The target was a polyhydroxyalkanoic acid system protein from Marinobacter. Its site was a largely nonpolar surface formed by helices, strands and adjoining loops, with several charged side chains.

Target sequence: MSIIDIHRTHTLDKQHAREAAETLAADLSSRFAVTYAWEGDVMKIKRSGVQGQLTINHGDLHVYLELGLMLRPMKGRIAQEIESQLDQIIRV

Starting binder, a 77-residue minibinder: HNHHLMLKLLEILAQILAYMIINFILIIIAAALAKSGGGKKARKALRKLRKRYDDKIEELEEEAEELAEELEEEEEQ

Predicted structure:
Amino acid sequence: MSIIDIHRTHTLDKQHAREAAETLAADLSSRFAVTYAWEGDVMKIKRSGVQGQLTINHGDLHVYLELGLMLRPMKGRIAQEIESQLDQIIRV
Amino acid sequence: HNHHLMLKLLEILAQILAYMIINFILIIIAAALAKSGGGKKARKALRKLRKRYDDKIEELEEEAEELAEELEEEEEQ
């Protein structure tokens, strides 16, 4: 089992983040065949071969992914891409 | 030869799945930033991310389709 566990500090508003996620997640879920559900402030994410959690709290952003067998060789690429793009996105 | 093509197809499908997950996560985060007062810069970043990952996924899907057609042709022979 391969784990990606990324934390970043941010200035996101949790309420606006929830609203943005609700606006886009249904469209992205349909396009990419990803199932999502909210458990409190955590978005649980599931698709064949991967499951994860996206947590957007005040001051803290947490991306947690468990990679199945199909994605294990991609762990480094996935983690690097997410970290790189998060750093660019969080910059204002 | 079928085994080789199948392994290549599985690798490409894994890449597609990887970029779909990355795209889902990053677009949601970028949209949240844009809505939280990130302004024009955050919306620009969101558009760039959506295009970059959409283009990459489309490229991989085309490659996967070509390999799947090769597999079907070999199975018919």

The binder's first helix supplied most of the interface, and a loop led into a second helix that added salt bridges. All structures and binding outcomes described here were computed, and none was measured. Each variant was made from the parent sequence, the best binder at that point, and its substitutions were retained only if it improved on that parent.

The Ile25Thr and Ala30Pro variant was predicted to lose much of its affinity. Binder Ile25 had rested against target Val63 and Leu65, and binder Ala30 against target Ile89, but the variant could not be placed reliably. Threonine offers less nonpolar surface and proline interrupts helical hydrogen bonding, so either could have been responsible.

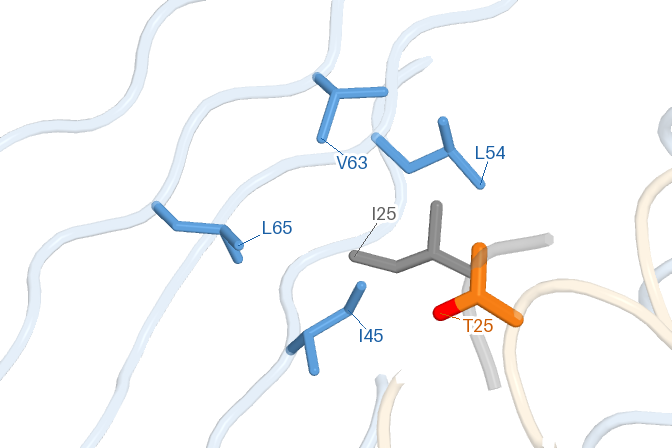
Ile25Thr is laid onto the parent's pose, with the old side chain gray, the new one orange, and target Ile45, Leu54, Val63 and Leu65 blue. In every panel, a dashed line is a polar contact in that particular model; a bond that most other predictions lack is treated as absent in the text.

Following Met20Glu and Arg52Lys, predicted affinity increased over the parent sequence. Binder Glu20 kept methionine's contact with target Phe32 and added a salt bridge to target Arg47, while binder Lys52 preserved the bridge to target Glu81. The new ion pair was a plausible contributor, although neither substitution was tested alone. Both were carried forward.

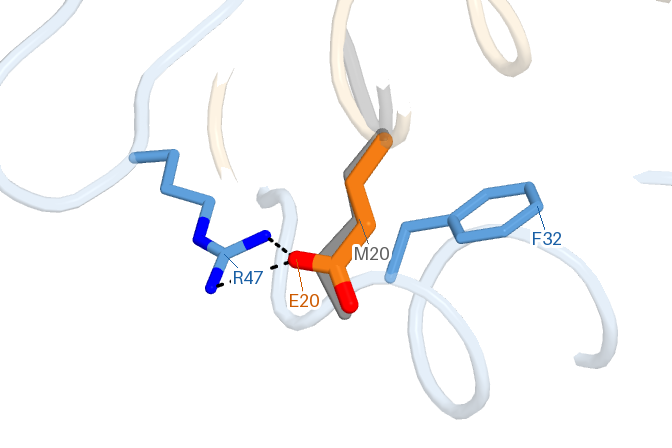
Met20Glu is shown with target Phe32 and Arg47.

Modelling indicated that Leu17Thr, Phe24Leu and Ala32Leu weakened the interface. Binder Leu24 still met target Leu28 and Val34 but lost Tyr36, Met43 and Ile45, which the aromatic ring had reached. Binder Thr17 lost target Arg47, and binder Leu32 exchanged target Leu12 for Ala21 and Ile56. Removing the ring probably left a broad nonpolar pocket underfilled, though its effect was not isolated.

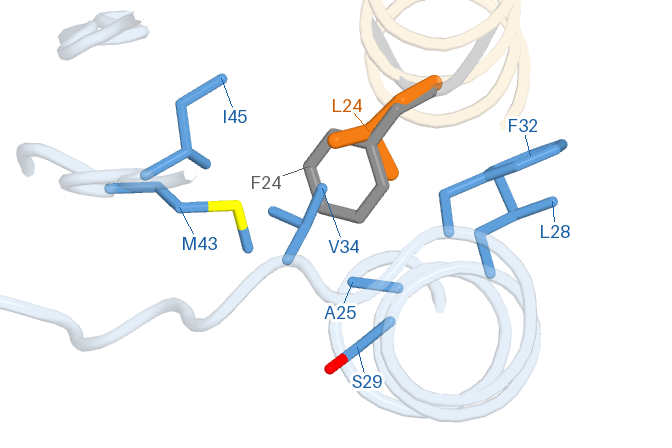
Phe24Leu is shown among target Leu28, Phe32, Val34, Met43 and Ile45.

The computed outcome for Ala14Asn, Ala18Pro and Ala42Glu was a large loss relative to the parent sequence. No dependable binding arrangement emerged. Binder Ala14 had touched target Met70, binder Ala18 had fitted against target Met74 and Ile78, and binder Ala42 had lacked a steady partner. A proline within the contact helix seemed the likeliest cause.

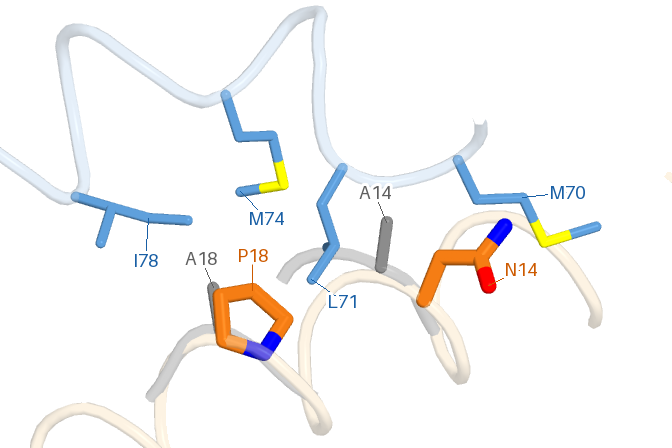
Ala18Pro and Ala14Asn appear beside target Met70, Leu71, Met74 and Ile78.

Swapping in Leu13Glu and Leu17Ile was expected to leave an equally good binder. Binder position 13 only grazed target Met70 with either side chain. Binder Ile17 retained target Arg47 and Leu71 and added Met70, while binder Ile21 lost target Leu65. A peripheral charge and an exchange of similar aliphatic groups apparently changed little.

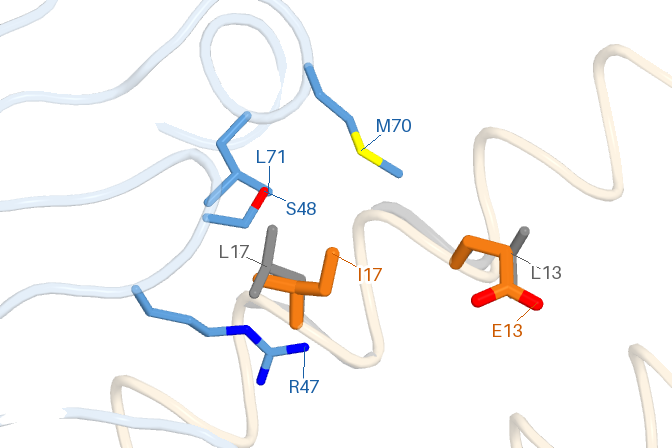
Leu17Ile and Leu13Glu are shown near target Arg47, Met70 and Leu71.

The Leu10Trp and Ala42Glu variant was predicted to bind on par with the parent sequence. Binder Trp10 lay against target Met70, which leucine had only brushed, and binder Glu42 found no lasting partner. Elsewhere, binder Arg50 gained a salt bridge to target Asp27, while binder Leu49 lost target Gln85 and Ile89. These changes may have offset one another.

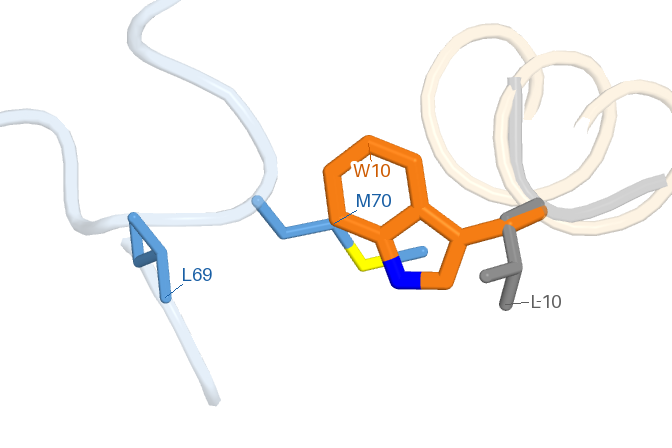
Leu10Trp appears beside target Leu69 and Met70.

The Glu20Asp, Ala30Gly and Leu33Ile variant lost predicted affinity. Binder Asp20 maintained the salt bridge to target Arg47, but binder Gly30 scarcely reached target Ile89, which binder Leu49 also lost. Binder Ile33 traded target Leu12 for His10. Glycine removes a methyl group and makes a helix more flexible, which offered one explanation without excluding the other substitutions.

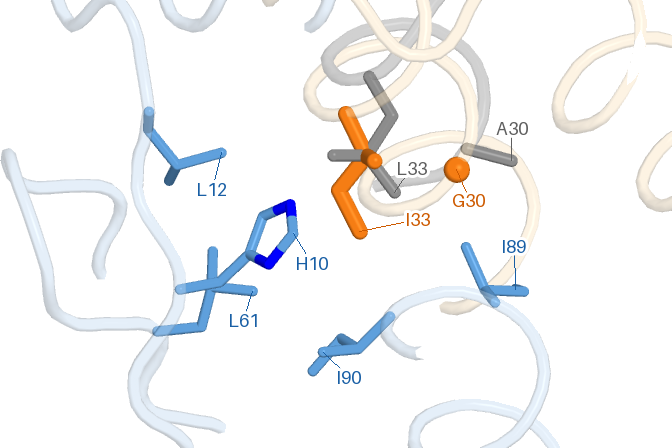
Leu33Ile and Ala30Gly are shown with target His10, Leu12 and Ile89.

After Ile21Ser, Ala32Leu and Lys41Gln, computed affinity decreased sharply. Binder Ile21 had contacted target Arg47, Val50 and Leu65, binder Ala32 target Leu12 and Ala17, and binder Lys41 target Val92. The variant had no trustworthy placement. Small, polar serine probably suited its nonpolar surroundings poorly, although the other changes could have contributed.

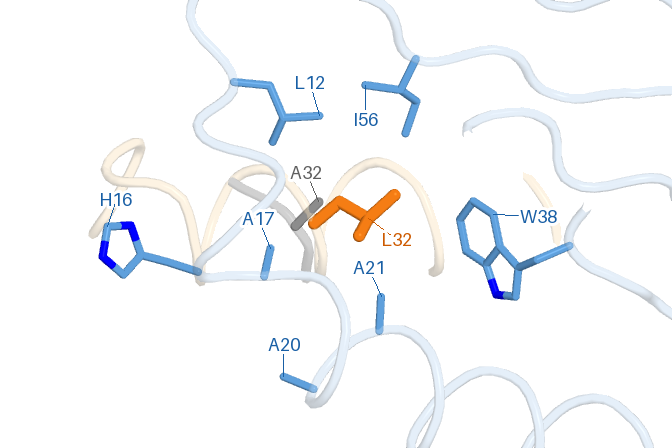
Ala32Leu appears among target Leu12, Ala17, Ala21, Trp38 and Ile56.

According to the model, Ile22His, Ile29Arg and Ala32Phe greatly weakened the interface. Binder Ile22 had nestled against target Ile78, Glu81 and Ile82, and binder Ile29 against target Leu54, Leu61 and Leu86. The new contacts could not be established. Burying arginine among leucines would presumably have been costly, and histidine's polarity or phenylalanine's bulk may have added to the penalty.

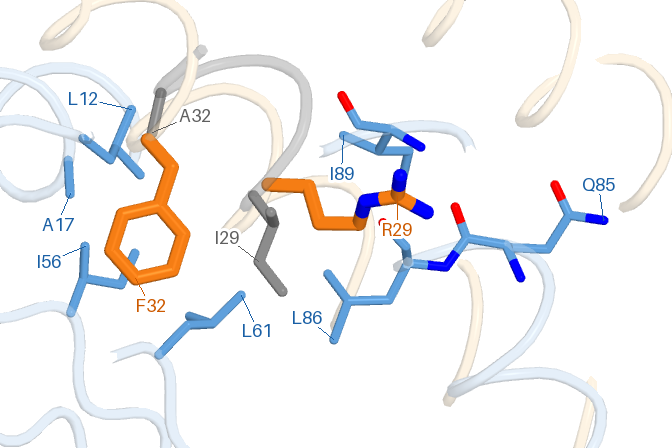
Ile29Arg and Ala32Phe are laid onto the parent's pose near target Leu12, Ala17, Leu61 and Leu86.

For Asn23Met and Lys35Pro, the predicted outcome was a large gain. Binder Met23 kept asparagine's contact with target Phe32 and also reached Leu28. In the loop, binder Pro35 gave up target Ala20 and only skimmed Leu12, while binder Leu33 shifted from target Ile89 toward His10 and Ile56. Methionine plausibly matched its nonpolar patch better than an amide, and proline may have reshaped the loop. Both were carried forward, their contributions unresolved.

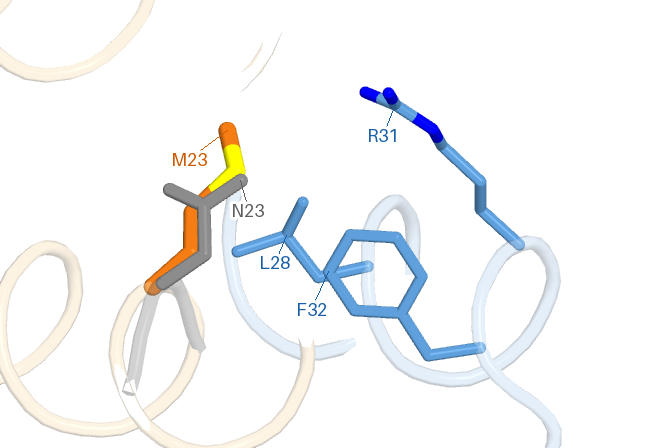
Asn23Met is shown with target Leu28, Arg31 and Phe32.

Introducing Ala18Arg, Ile29Trp and Arg50Tyr was expected to leave a far weaker binder. No convincing complex was obtained. Larger side chains probably crowded the places where binder Ala18 had met target Met74 and Ile78 and binder Ile29 had met the target's leucine cluster. Tyrosine also could not reproduce the salt bridge from binder Arg50 to target Asp27.

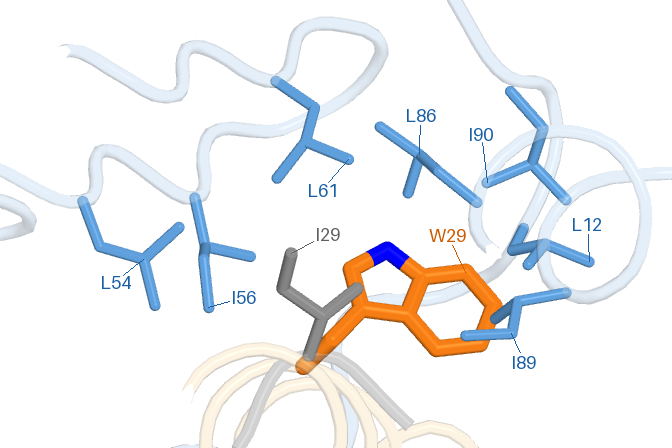
Ile29Trp is laid onto the parent's pose among target Leu54, Ile56, Leu61 and Leu86.

The Ala32Lys, Ser36Pro and Ala42Gln variant showed stronger predicted binding than the parent sequence. Where alanine had made only glancing contacts, binder Lys32 lay against target Ala21, Trp38 and Ile56 and formed a main-chain hydrogen bond with target Gln15. From previously unengaged positions, binder Pro36 met target Val92 and binder Gln42 brushed target Gln15. The helix end and loop may have become better seated together. All three substitutions were carried forward.

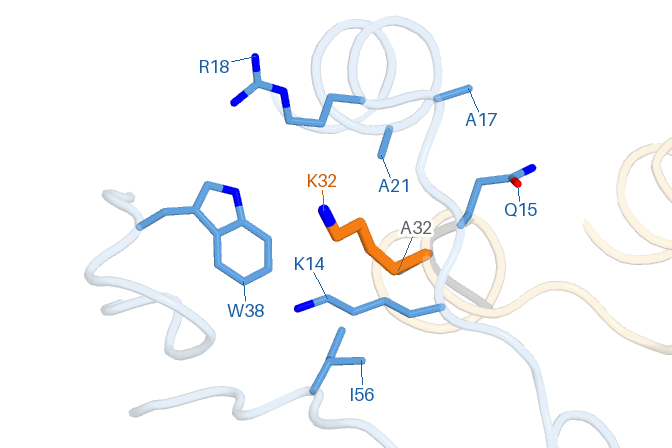
Ala32Lys appears with target Gln15, Ala21, Trp38 and Ile56.

The Leu17Thr and Leu71Val variant kept its predicted affinity. Binder Thr17 left target Met70 for Leu71 and Arg47, hydrogen-bonding to the latter, while the binder's own position 71 stayed off the interface. This tolerance suggested that threonine had not been the main liability when it accompanied Phe24Leu and Ala32Leu.

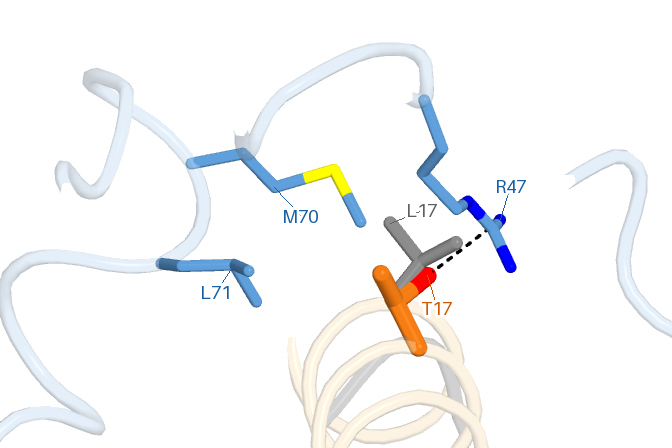
Leu17Thr is shown beside target Arg47, Met70 and Leu71.

With Tyr19Glu and Leu26Arg, modelled affinity fell far below that of the parent sequence. Binder position 19 had no steady partner before or after. Binder Arg26 hydrogen-bonded to target Gln85 and touched Ile89 but lost leucine's contact with target Ile82, as did binder Ile22. Binder Ala34 also lost its backbone hydrogen bond to target Asp13. The new polar contact apparently could not repay the disturbed packing, though glutamate may have shared the blame.

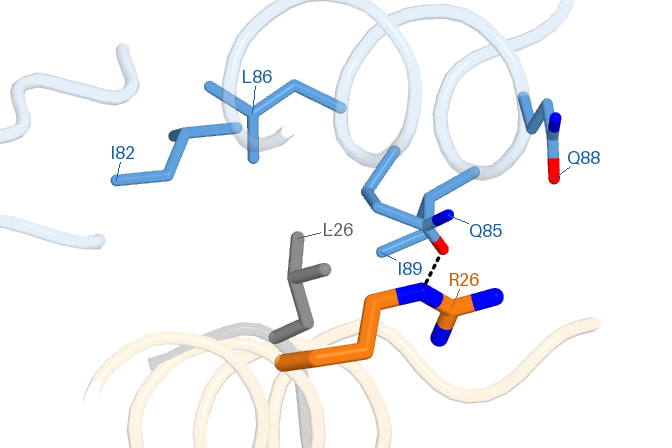
Leu26Arg appears among target Ile82, Gln85, Leu86 and Ile89.

The model suggested that Leu10Phe and Lys48Arg left the interface about as strong as before. Binder Phe10 made fuller contact with target Met70, and binder Arg48 hydrogen-bonded to target Gln85 where lysine had been unengaged. The added contacts did not explain the unchanged result, although interactions at an interface's edge often contribute little.

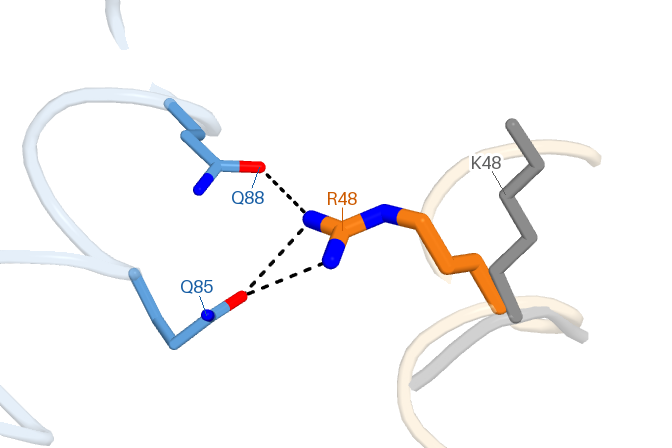
Lys48Arg is shown with target Gln85 and Gln88.

The computed outcome for Leu17Val, Glu20Lys and Ile29Leu was essentially a tie with the parent sequence. Binder Val17 exchanged target Met70 for Arg47 and Leu71. Binder Leu29 moved from the target's leucine cluster to Ile56, while binder Ile25 picked up target Leu54, perhaps compensating. Binder Lys20 retained target Phe32 but put a like charge beside target Arg47, which suggested that the salt bridge was dispensable in this setting.

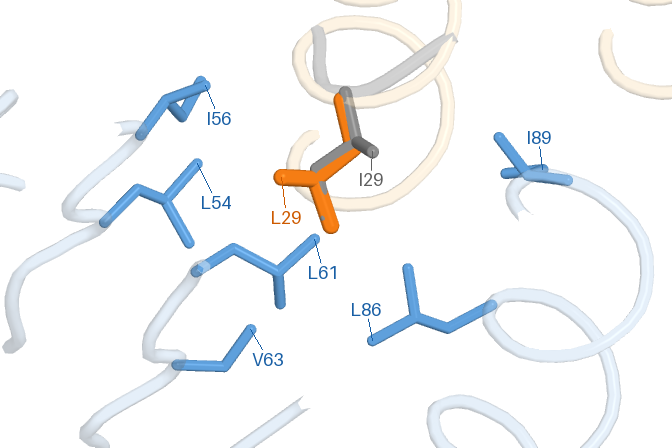
Ile29Leu appears among target Leu54, Ile56, Leu61 and Leu86.

Substituting Ile21Val, Ile22Gln and Ile29Thr was predicted to give a much weaker binder. In the parent, binder Ile21 had touched target Val50, binder Ile22 target Ile78, Glu81 and Ile82, and binder Ile29 the target's leucine cluster. The variant's position on the target was uncertain. Making all three side chains smaller or more polar probably removed too much hydrophobic surface.

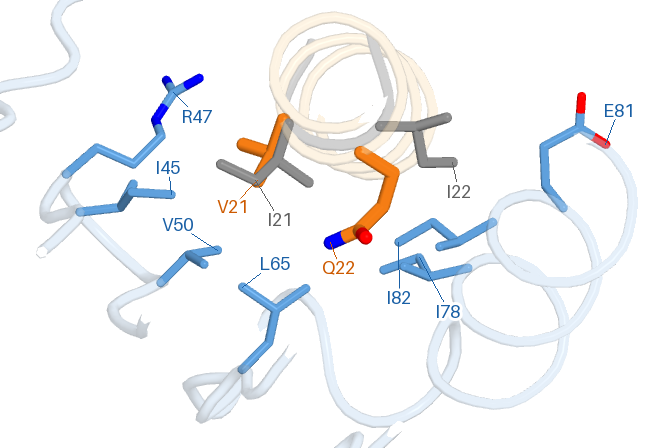
Ile22Gln and Ile21Val are laid onto the parent's pose near target Val50, Ile78, Glu81 and Ile82.

The Leu17Thr and Lys32Ala variant was expected to bind about as well as the parent sequence. Binder Thr17 again hydrogen-bonded to target Arg47. Binder Ala32 lost target Ala21 and Trp38 but retained Ile56 and the main-chain bond to target Gln15. Lysine's side chain therefore seemed inessential, and the earlier gain may have owed more to Ser36Pro or Ala42Gln.

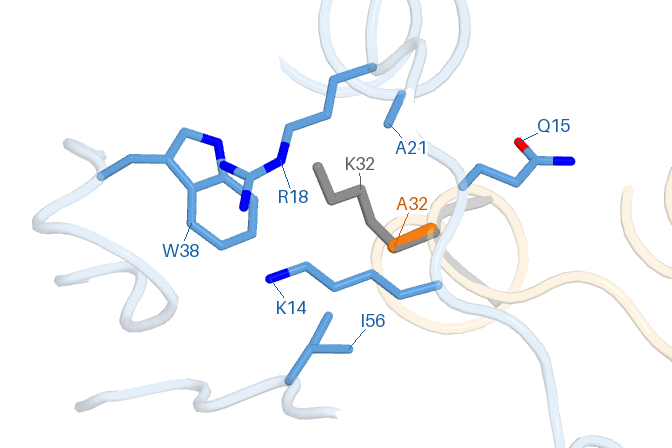
Lys32Ala is shown with target Gln15, Ala21, Trp38 and Ile56.

The best design overall carried Met20Glu, Asn23Met, Ala32Lys, Lys35Pro, Ser36Pro, Ala42Gln and Arg52Lys. It was predicted to bind far better than the starting design, with a confidently modelled interface.

Final sequence: HNHHLMLKLLEILAQILAYEIIMFILIIIAAKLAPPGGGKKQRKALRKLRKKYDDKIEELEEEAEELAEELEEEEEQ

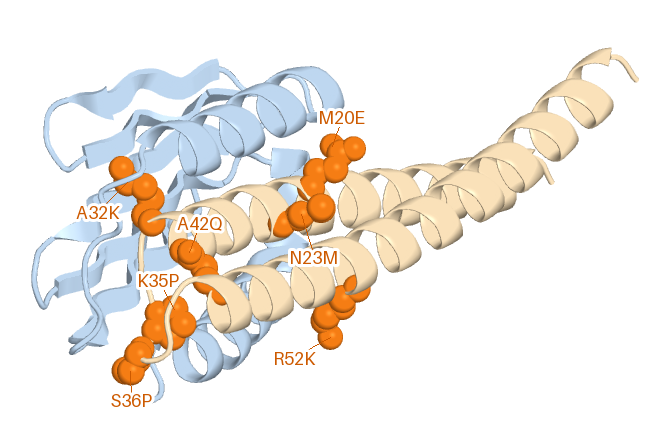
The whole final complex is shown with the target pale blue, the binder pale orange, and side chains differing from the start as orange spheres.

Against this target, the predictions favored an unbroken helix with a broad hydrophobic surface. Binder Ile21, Ile22, Phe24, Ile25, Leu26, Ile28 and Ile29 formed its core. Because substitutions came in groups, individual preferences remained inferences: an aromatic ring at binder position 24, aliphatic side chains at the other core positions, methionine at 23, and alanine at 18 and 30. Prolines accompanied gains at binder loop positions 35 and 36, while binder positions 10, 13 and 17 tolerated change. Binder Glu20, Lys52 and Asp54 paired with target Arg47, Glu81 and Arg31, respectively, although the first pair appeared optional. The predictions disfavored proline or glycine within the contact helix, very bulky residues at binder positions 18 and 29, and polar or charged replacements in the hydrophobic core.